Student: The antibody covers a patch of strands and neighbouring loops on a UTRA domain-containing protein from Bacillales.

The target sequence is: MRLLKLLQIYEVDGITPKHRSERFDFDEIQGQTFREMNPTEVGSPMILSGIHRYIPFKTTRVQAIDQDGLDFRVLTRNTIYHFEVYTDRKAT

The starting Fv is: VH: EVTLKESGPALVKPTQTLTLTCTFSGFSLGTTPTTVGWIRQPPGKALEWLANILFANFKYYNPSLKNRLTISKDTSKNQVVLTMTNMDPVDTATYYCARYLEFERLVWGQGTMVTVSS VL: DIQMTQSPSSLSASVGDRVTITCLASEDIYSKLAWYQQKPGKAPKLLIYAASNLASGVPSRFSGSGSGTDYTLTISSLQPEDFATYYCQQRYSAVTTFGGGTKVEIK

Computed backbone of the complex, before any changes:
């Protein structure tokens, strides 16, 4: 499974940085690397686990996905997550 | 100064596809992070959002119209393009493009009136 | 979709009056709300962003307040140039929505 580094979290305008939601304090998880626990698919939540410490992270249902090289963007109802993709060579 | 200008046909027949273009001056779509959207307003009625496109070509649409809408950008022409299929007289409206700034603010173009009739 | 219920749909007022316009969201929008002024034949003009911040060049007689689901635009002393239609917009959801508008007319 691939590794995802959370680079930035945005409001739905794709420009304004997002710092908190009703579910998360994004400032505590931004910049951290997560293991993608299931393939990310439209219609399902993302399920992620921090690689250095146990930090469970579950999004709301994914509405759209964009991948451009190593840049991986996920839209949920009210948030855009921007990840950098890494391959876990030990797991493959 | 940053400006936005909508262009396209003033008159469209029912069932035809509408193509609208938003042309930007004063910044580059290819190098400036921005989100661009389209909003319409039927005569005497409220504003209705249609679609957004982000800098990274990430797109999303009004769910009630998503099967009819396509948004794209052409960075070589500094343009964002909206197409809307199967036009109907109820789609008669002024169509606006808008550029997003931080904190969800919008800068609007002047709008272009599109009439759908036989 | 988040529904925005704007009230009143129209009002008549005199120059110098205090005018209050409300928007009710169908769920919490966390102050992700903008207010616009629109005159006939013109594009909407931003007045207030993030519920309470005055946009550049907007007179101080305009103010925004509220939180949660309830938001208010206030014009403290109506001027002749303020007769227009006003809209709110929520930007919390990716599917952004506008209120139905409030037409402010001369009495």
């Amino acid at each position: 499974m691939r590794l995802l580094k959370l680079l930035q979290i945005y409001e739905v305008d794709g420009i304004t940085p997002k710092h908190r939601s009703e579910r998360f304090d994004f400032d505590e998880i931004q910049g951290q690397t997560f293991r993608e626990m299931n393939p990310t698919e439209v219609g399902s939540p993302m399920i992620l686990s921090g690689i250095h410490r146990y930090i469970p992270f579950k999004t709301t249902r994914v509405q759209a996905i964009d991948q451009d090289g190593l840049d991986f963007r996920v839209l949920t109802r009210n948030t855009i997550y921007h990840f950098e993709v890494y391959t876990d060579r030990k797991a493959t | 100064e940053v400006t936005l200008k909508e262009s396209g046909p003033a008159l469209v027949k029912p069932t035809q596809t509408l193509t609208l273009t938003c042309t930007f001056s004063g910044f580059s779509l290819g190098t400036t992070p921005t989100t661009v959207g389209w909003i319409r307003q039927p005569p005497g009625k409220a504003l209705e959002w249609l679609a957004n496109i982000l800098f990274a070509n990430f797109k999303y649409y009004n769910p009630s119209l998503k099967n009819r809408l396509t948004i794209s950008k052409d960075t070589s022409k500094n343009q964002v393009v909206l197409t809307m299929t199967n036009m109907d007289p109820v789609d008669t409206a002024t169509y606006y493009c808008a550029r997003y700034l931080e904190f969800e603010r919008l800068v609007w173009g002047q709008g272009t009136m599109v009439t759908v009739s036989s | 979709d988040i529904q925005m219920t704007q009230s009143p749909s129209s009002l008549s007022a005199s120059v110098g009056d205090r005018v209050t316009i409300t928007c009710l969201a169908s769920e919490d929008i966390y102050s992700k709300l903008a207010w616009y002024q629109q005159k006939p034949g013109k594009a909407p003009k931003l007045l207030i962003y993030a519920a309470s911040n005055l946009a550049s060049g907007v007179p101080s007689r305009f103010s925004g307040s509220g939180s949660g689901t309830d938001y208010t635009l206030t014009i403290s002393s109506l001027q002749p140039e303020d007769f227009a239609t006003y809209y709110c917009q929520q930007r919390y959801s990716a599917v952004t929505t506008f209120g139905g508008g409030t037409k402010v007319e001369i009495k």

How should I read the mutants?

Tutor: The structures, and every verdict on whether binding rises, falls or holds, are computed rather than measured. Numbering is sequential along each chain, with no antibody scheme.

Student: What does light-chain Y to L at position 92 do?

Tutor: Y92, in CDR-L3, lies against target N78 and hydrogen-bonds to it. Predicted binding is about the same, so the start stands. Leucine keeps the contact without the hydrogen bond, suggesting that bond adds little.

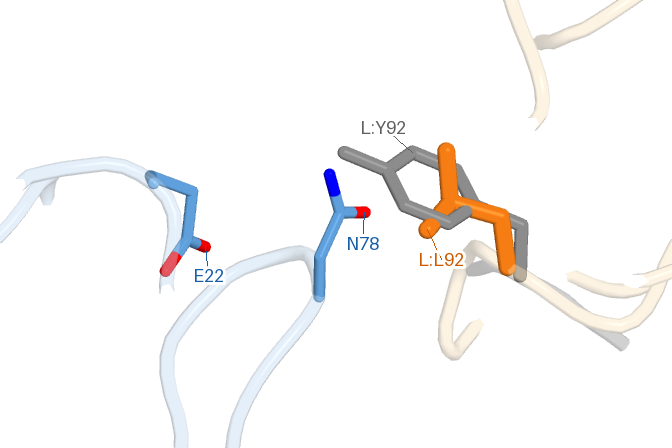
Light-chain Y to L at position 92 near target E22 and N78, with the old side chain gray, the new one orange and target residues blue. Dashes in these pictures mark polar contacts in a single prediction; only those that persist from model to model count as bonds in the text.

Student: And heavy-chain L to Y at position 54 with F to D at position 58?

Tutor: Both are in CDR-H2. L54 touches target G14, while F58 rests on target A64, I65, D66, L75 and I80. The pair is strongly disfavored by the calculation and is dropped. No reliable pose emerges. A carboxylate plausibly suits that largely greasy patch poorly, especially beside D66, but this mutant cannot separate the swaps.

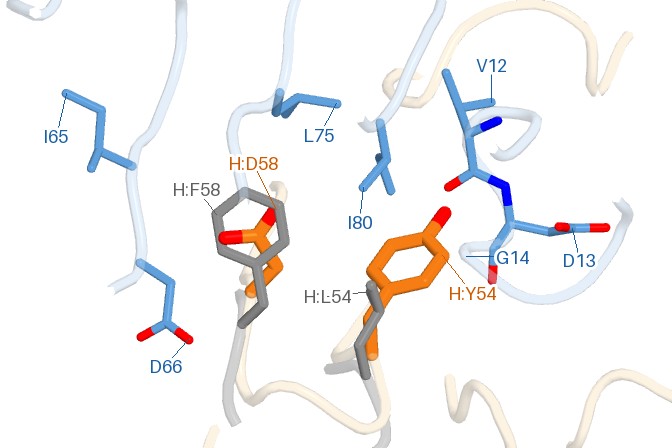
Heavy-chain L to Y at position 54 and F to D at position 58, laid onto the earlier pose near target G14, D66, L75 and I80.

Student: What about light-chain S to W at position 93?

Tutor: S93 only grazes target V12 and R77. The modelled interface is no better or worse, and serine stays. Tryptophan leans on R77, apparently to little effect.

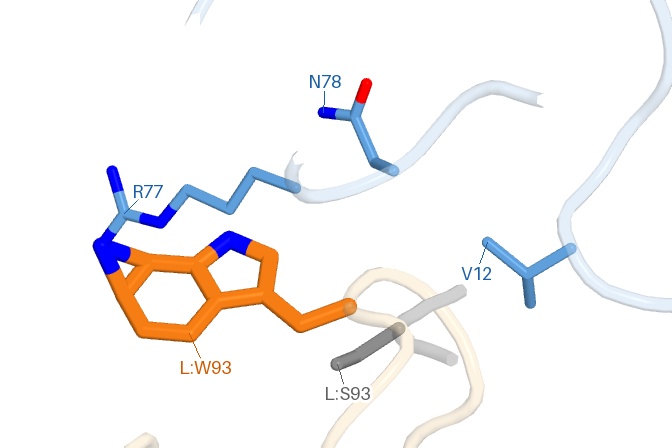
Light-chain S to W at position 93, with target V12, R77 and N78.

Student: What happens with heavy-chain L to Y at position 54 alone?

Tutor: Leucine's contact is with target G14. This mutant is predicted to bind far more tightly and becomes the best design so far. Tyrosine spans target D13, G14 and I80 and hydrogen-bonds to the V12 backbone, while heavy-chain Y60 moves its hydrogen bond from that backbone to target Q63. The longer ring probably bridges loop and strand. This also points to aspartate as the trouble in the earlier pair.

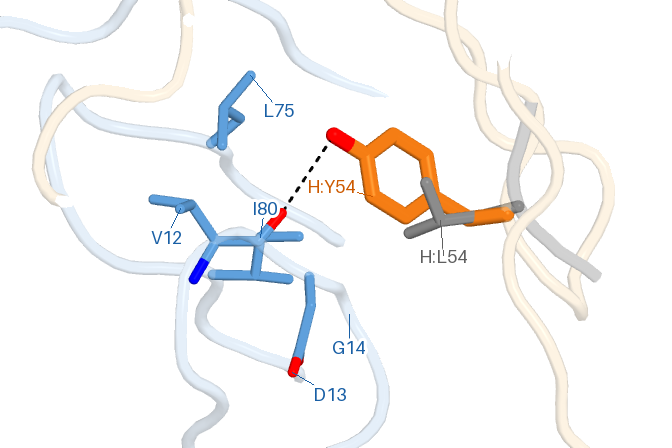
Heavy-chain L to Y at position 54, with target V12, D13, G14 and I80.

Student: How about light-chain E to R at position 27 with Y to A at position 30?

Tutor: In CDR-L1, E27 forms a salt bridge with target R77, and Y30 lies against target E22. The modelled interface deteriorates, so neither swap is kept. R27 puts a positive charge against R77, A30 makes no lasting contact, and light-chain D28 now sits near the similarly charged E22. Repulsion and lost packing may both contribute.

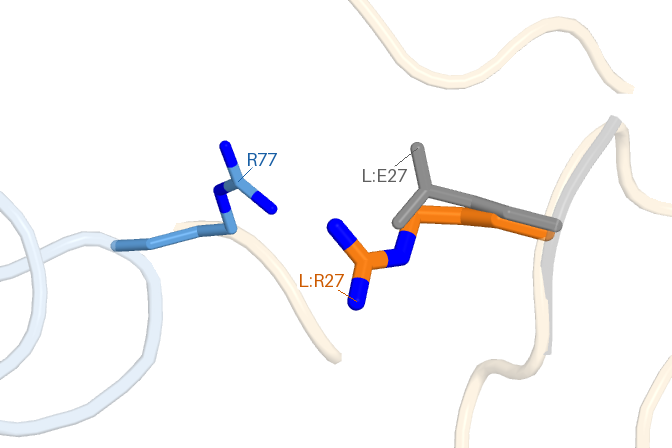
Light-chain E to R at position 27, with target R77.

Student: And heavy-chain F to Y at position 58 with light-chain Y to S at position 92?

Tutor: F58 covers its strand patch, now including target R73, and Y92 hydrogen-bonds to target N78. Together the swaps are predicted to diminish binding sharply, and they are discarded. There is no trustworthy pose to inspect. A hydroxyl on the greasy patch could be costly, as could losing the ring beside N78.

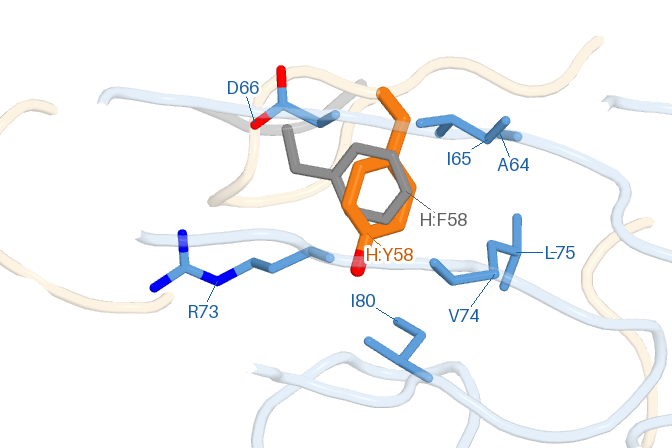
Heavy-chain F to Y at position 58, with target A64, I65, D66, L75 and I80.

Student: What of heavy-chain L to A at position 101?

Tutor: L101, in CDR-H3, just brushes target D13, I15 and T16. The calculation shows no real preference, so leucine remains. Alanine skims I15, and heavy-chain F103 loses a backbone hydrogen bond to T16 at no evident cost.

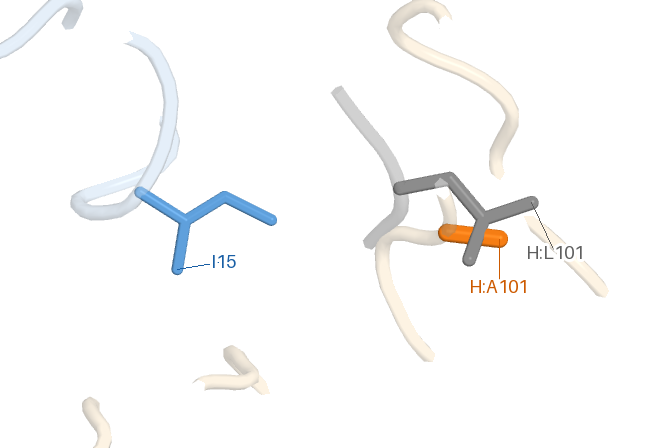
Heavy-chain L to A at position 101, with target I15.

Student: And heavy-chain L to I at position 101?

Tutor: It replaces the same glancing contacts. Predicted binding holds level, and nothing is carried forward. Isoleucine finds no consistent partner, which fits a side chain at the margin of the interface.

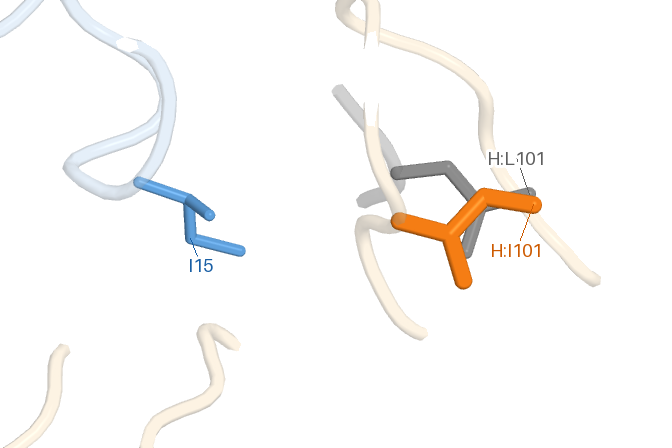
Heavy-chain L to I at position 101, with target I15.

Student: What about heavy-chain T to E at position 35 with light-chain S to R at position 93?

Tutor: T35, in CDR-H1, hydrogen-bonds to the backbone of target D13, while S93 hardly reaches target V12 and R77. The mutant is predicted to bind far more weakly and is set aside. Its pose is uncertain. Glutamate would remove a hydroxyl donor and bring negative charge toward D13, though the arginine may share the blame.

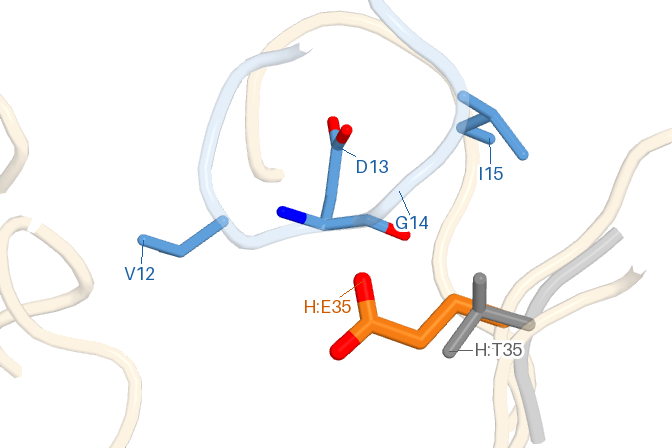
Heavy-chain T to E at position 35, laid onto the earlier pose near target V12, D13, G14 and I15.

Student: What does heavy-chain F to Y at position 58 do by itself?

Tutor: F58 sits on target A64, I65, D66, R73, L75 and I80. The swap is heavily disfavored by the calculation, so it is not kept. Again no dependable pose results, and this time a single added hydroxyl is enough. Perhaps the site lacks room for it or buries it without a partner.

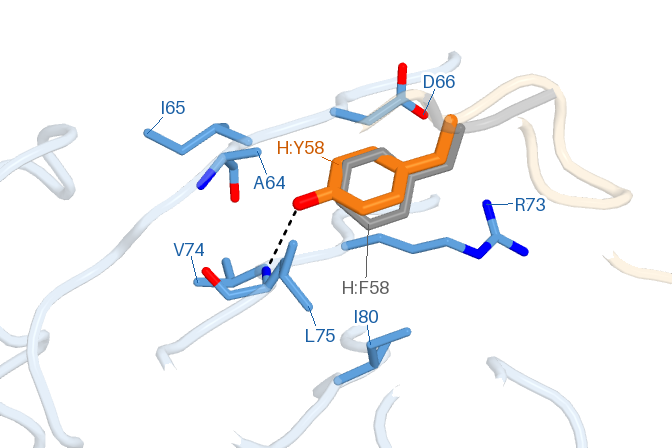
Heavy-chain F to Y at position 58, with target D66, R73, L75 and I80.

Student: And heavy-chain Y to L at position 54 with light-chain S to H at position 93?

Tutor: Y54 bonds to the target's V12 backbone and touches its D13, G14 and I80; S93 makes only faint contact. Weaker binding is predicted, and both swaps are dropped. Histidine hydrogen-bonds to target R77, but leucine has no stable contact and heavy-chain Y60 lets go of target Q63. Losing the tyrosine probably outweighs anything histidine adds.

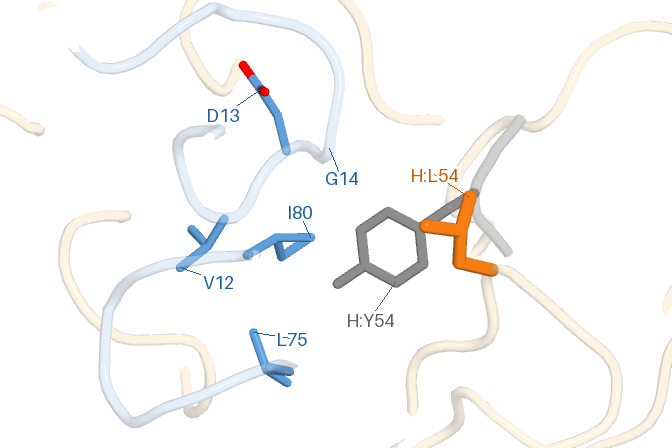
Heavy-chain Y to L at position 54, with target V12, D13, G14 and I80.

Student: How does heavy-chain Y to V at position 54 fare with light-chain Y to L at position 92?

Tutor: Y54 links the target's D13 loop to its I80, and Y92 engages target N78. The modelled interface deteriorates greatly, so both tyrosines stay. Valine reaches only target G14, while leucine still meets N78. Since the light-chain swap was neutral earlier, the short valine is the likelier cause.

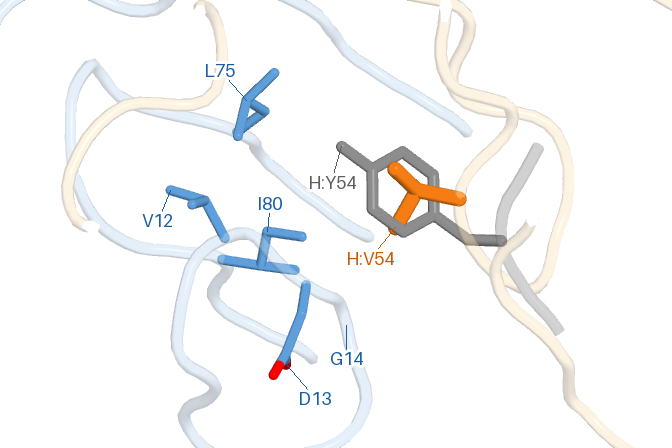
Heavy-chain Y to V at position 54, with target V12, D13, G14 and I80.

Student: What about heavy-chain F to L at position 58?

Tutor: F58 occupies the strand patch around target L75 and I80. The swap is predicted to boost binding, giving a new best design so far. Leucine keeps those contacts along with target A64, I65 and D66, and heavy-chain F103 settles against target T16. A smaller nonpolar side chain may simply fit more comfortably. Heavy-chain Y54 loses its hydrogen bond to target V12, suggesting that its value lies more in packing.

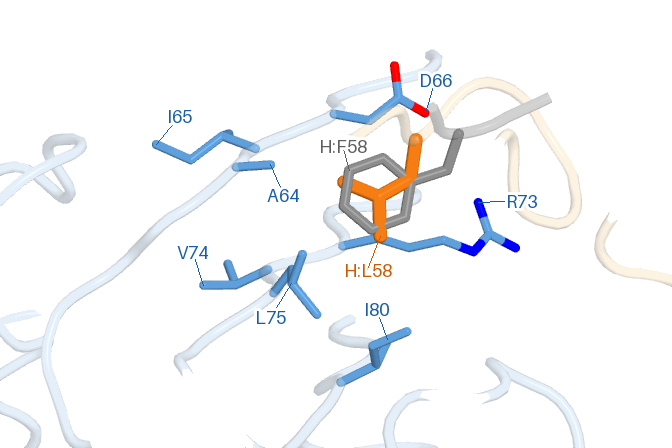
Heavy-chain F to L at position 58, with target A64, I65, D66, L75 and I80.

Student: And heavy-chain Y to V at position 100?

Tutor: Y100, in CDR-H3, rests against target D13. Expected binding is essentially unchanged, and tyrosine is retained. Valine also touches D13, so the ring seems dispensable. Light-chain Y92 gains a backbone hydrogen bond to target N78.

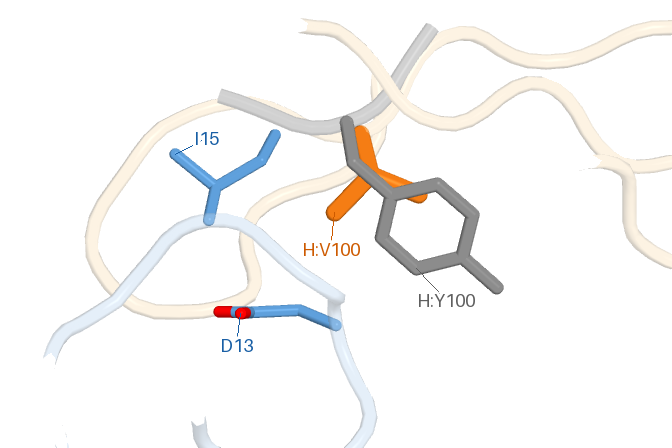
Heavy-chain Y to V at position 100, with target D13 and I15.

Student: What does heavy-chain L to V at position 101 do?

Tutor: Here L101 grazes target D13 and I15. The calculation rates the two designs alike, so leucine stays. Valine grazes the same residues, again suggesting a peripheral position.

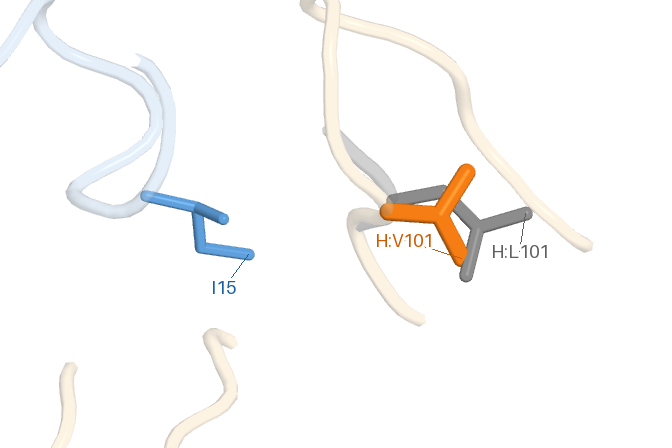
Heavy-chain L to V at position 101, with target I15.

Student: How about heavy-chain E to G at position 104 with light-chain R to G at position 91?

Tutor: E104 hydrogen-bonds through its backbone to target D13, but its charge lies near target E11. R91 scarcely meets target V12. The pair is favored by the calculation and becomes the best design so far. G104 keeps the backbone bond, and G91 remains marginal. Heavy-chain F103 gains a backbone bond to D13 and light-chain K32 packs against E11, though light-chain Y92 loses a hydrogen bond to target N78. Relief of repulsion beside the acidic loop is plausible, but neither swap is tested alone.

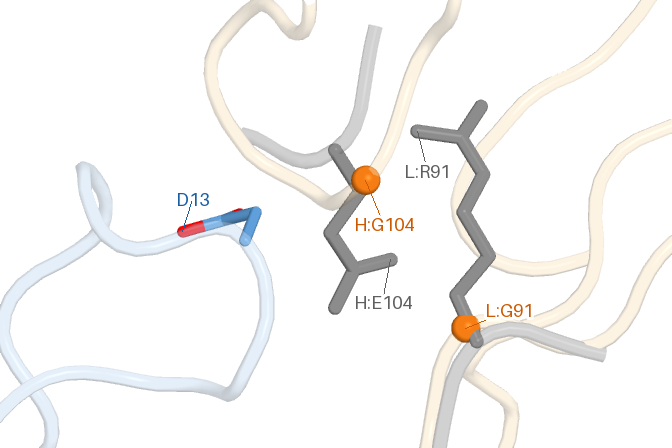
Heavy-chain E to G at position 104 and light-chain R to G at position 91, with target D13.

Student: And light-chain Y to H at position 30?

Tutor: Y30 lies against target E22. The modelled interface holds steady, and the swap is not adopted. Histidine makes the same contact, so either ring seems to serve. Heavy-chain E102 also picks up target I15.

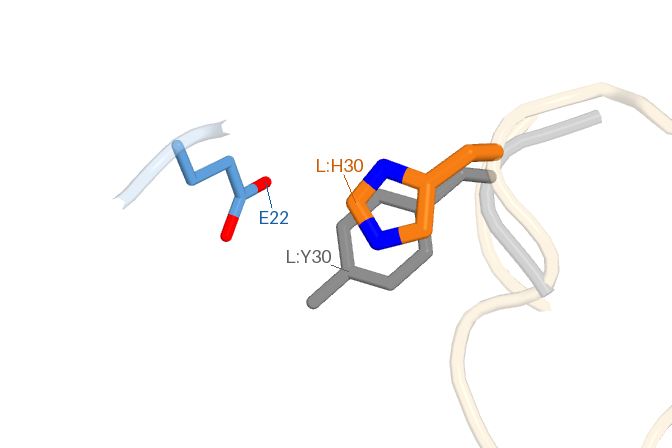
Light-chain Y to H at position 30, with target E22.

Student: What about heavy-chain F to N at position 103?

Tutor: F103 touches target T16, and its backbone hydrogen-bonds to target D13 and T16. Predicted binding is much the same, so phenylalanine remains. Asparagine loses the packing but keeps the bonds, while heavy-chain E102 meets target I15. The backbone probably matters most here.

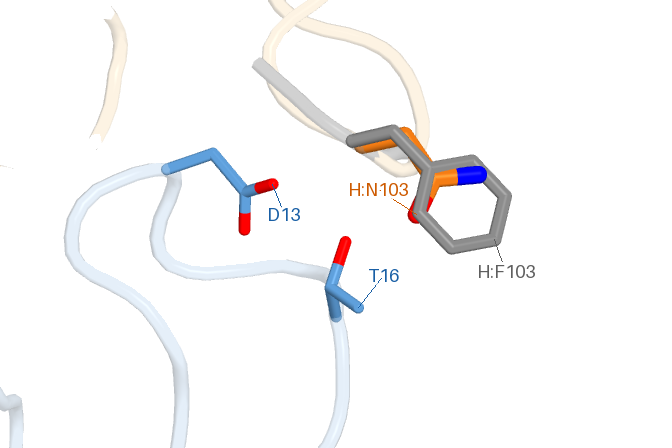
Heavy-chain F to N at position 103, with target D13 and T16.

Student: Which design comes out best overall?

Tutor: The one with heavy-chain Y54, L58 and G104 and light-chain G91. It is predicted to bind far more tightly than the start, with a confidently modelled interface.

Its sequence is: VH: EVTLKESGPALVKPTQTLTLTCTFSGFSLGTTPTTVGWIRQPPGKALEWLANIYFANLKYYNPSLKNRLTISKDTSKNQVVLTMTNMDPVDTATYYCARYLEFGRLVWGQGTMVTVSS VL: DIQMTQSPSSLSASVGDRVTITCLASEDIYSKLAWYQQKPGKAPKLLIYAASNLASGVPSRFSGSGSGTDYTLTISSLQPEDFATYYCQQGYSAVTTFGGGTKVEIK

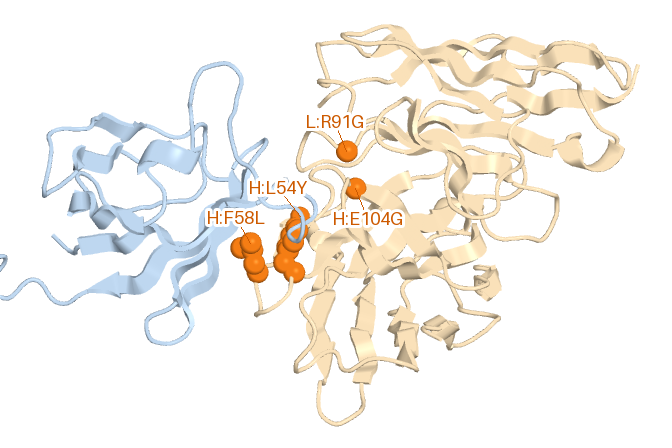
The final complex, with the target pale blue, the binder pale orange and side chains that differ from the start as orange spheres.

Student: So what does this target want from a binder?

Tutor: The predictions put most weight on heavy-chain CDR-H2. They favor tyrosine at position 54, reaching target D13 and I80, over shorter aliphatic residues. At position 58 they favor a nonpolar side chain on the strands, leucine above phenylalanine, and argue against tyrosine and probably aspartate.

Along the target's acidic loop, the favored design hydrogen-bonds to D13 through heavy-chain T35 and the backbones of F103 and G104. Light-chain K32 and E27 pair with target E11 and R77, respectively. Like charges look best avoided, meaning acids at heavy-chain 35 and 104 or a base at light-chain 27, though that evidence comes from paired swaps. Heavy-chain 100, 101 and 103 and light-chain 30, 92 and 93 tolerate the single swaps tried, with no predicted gain.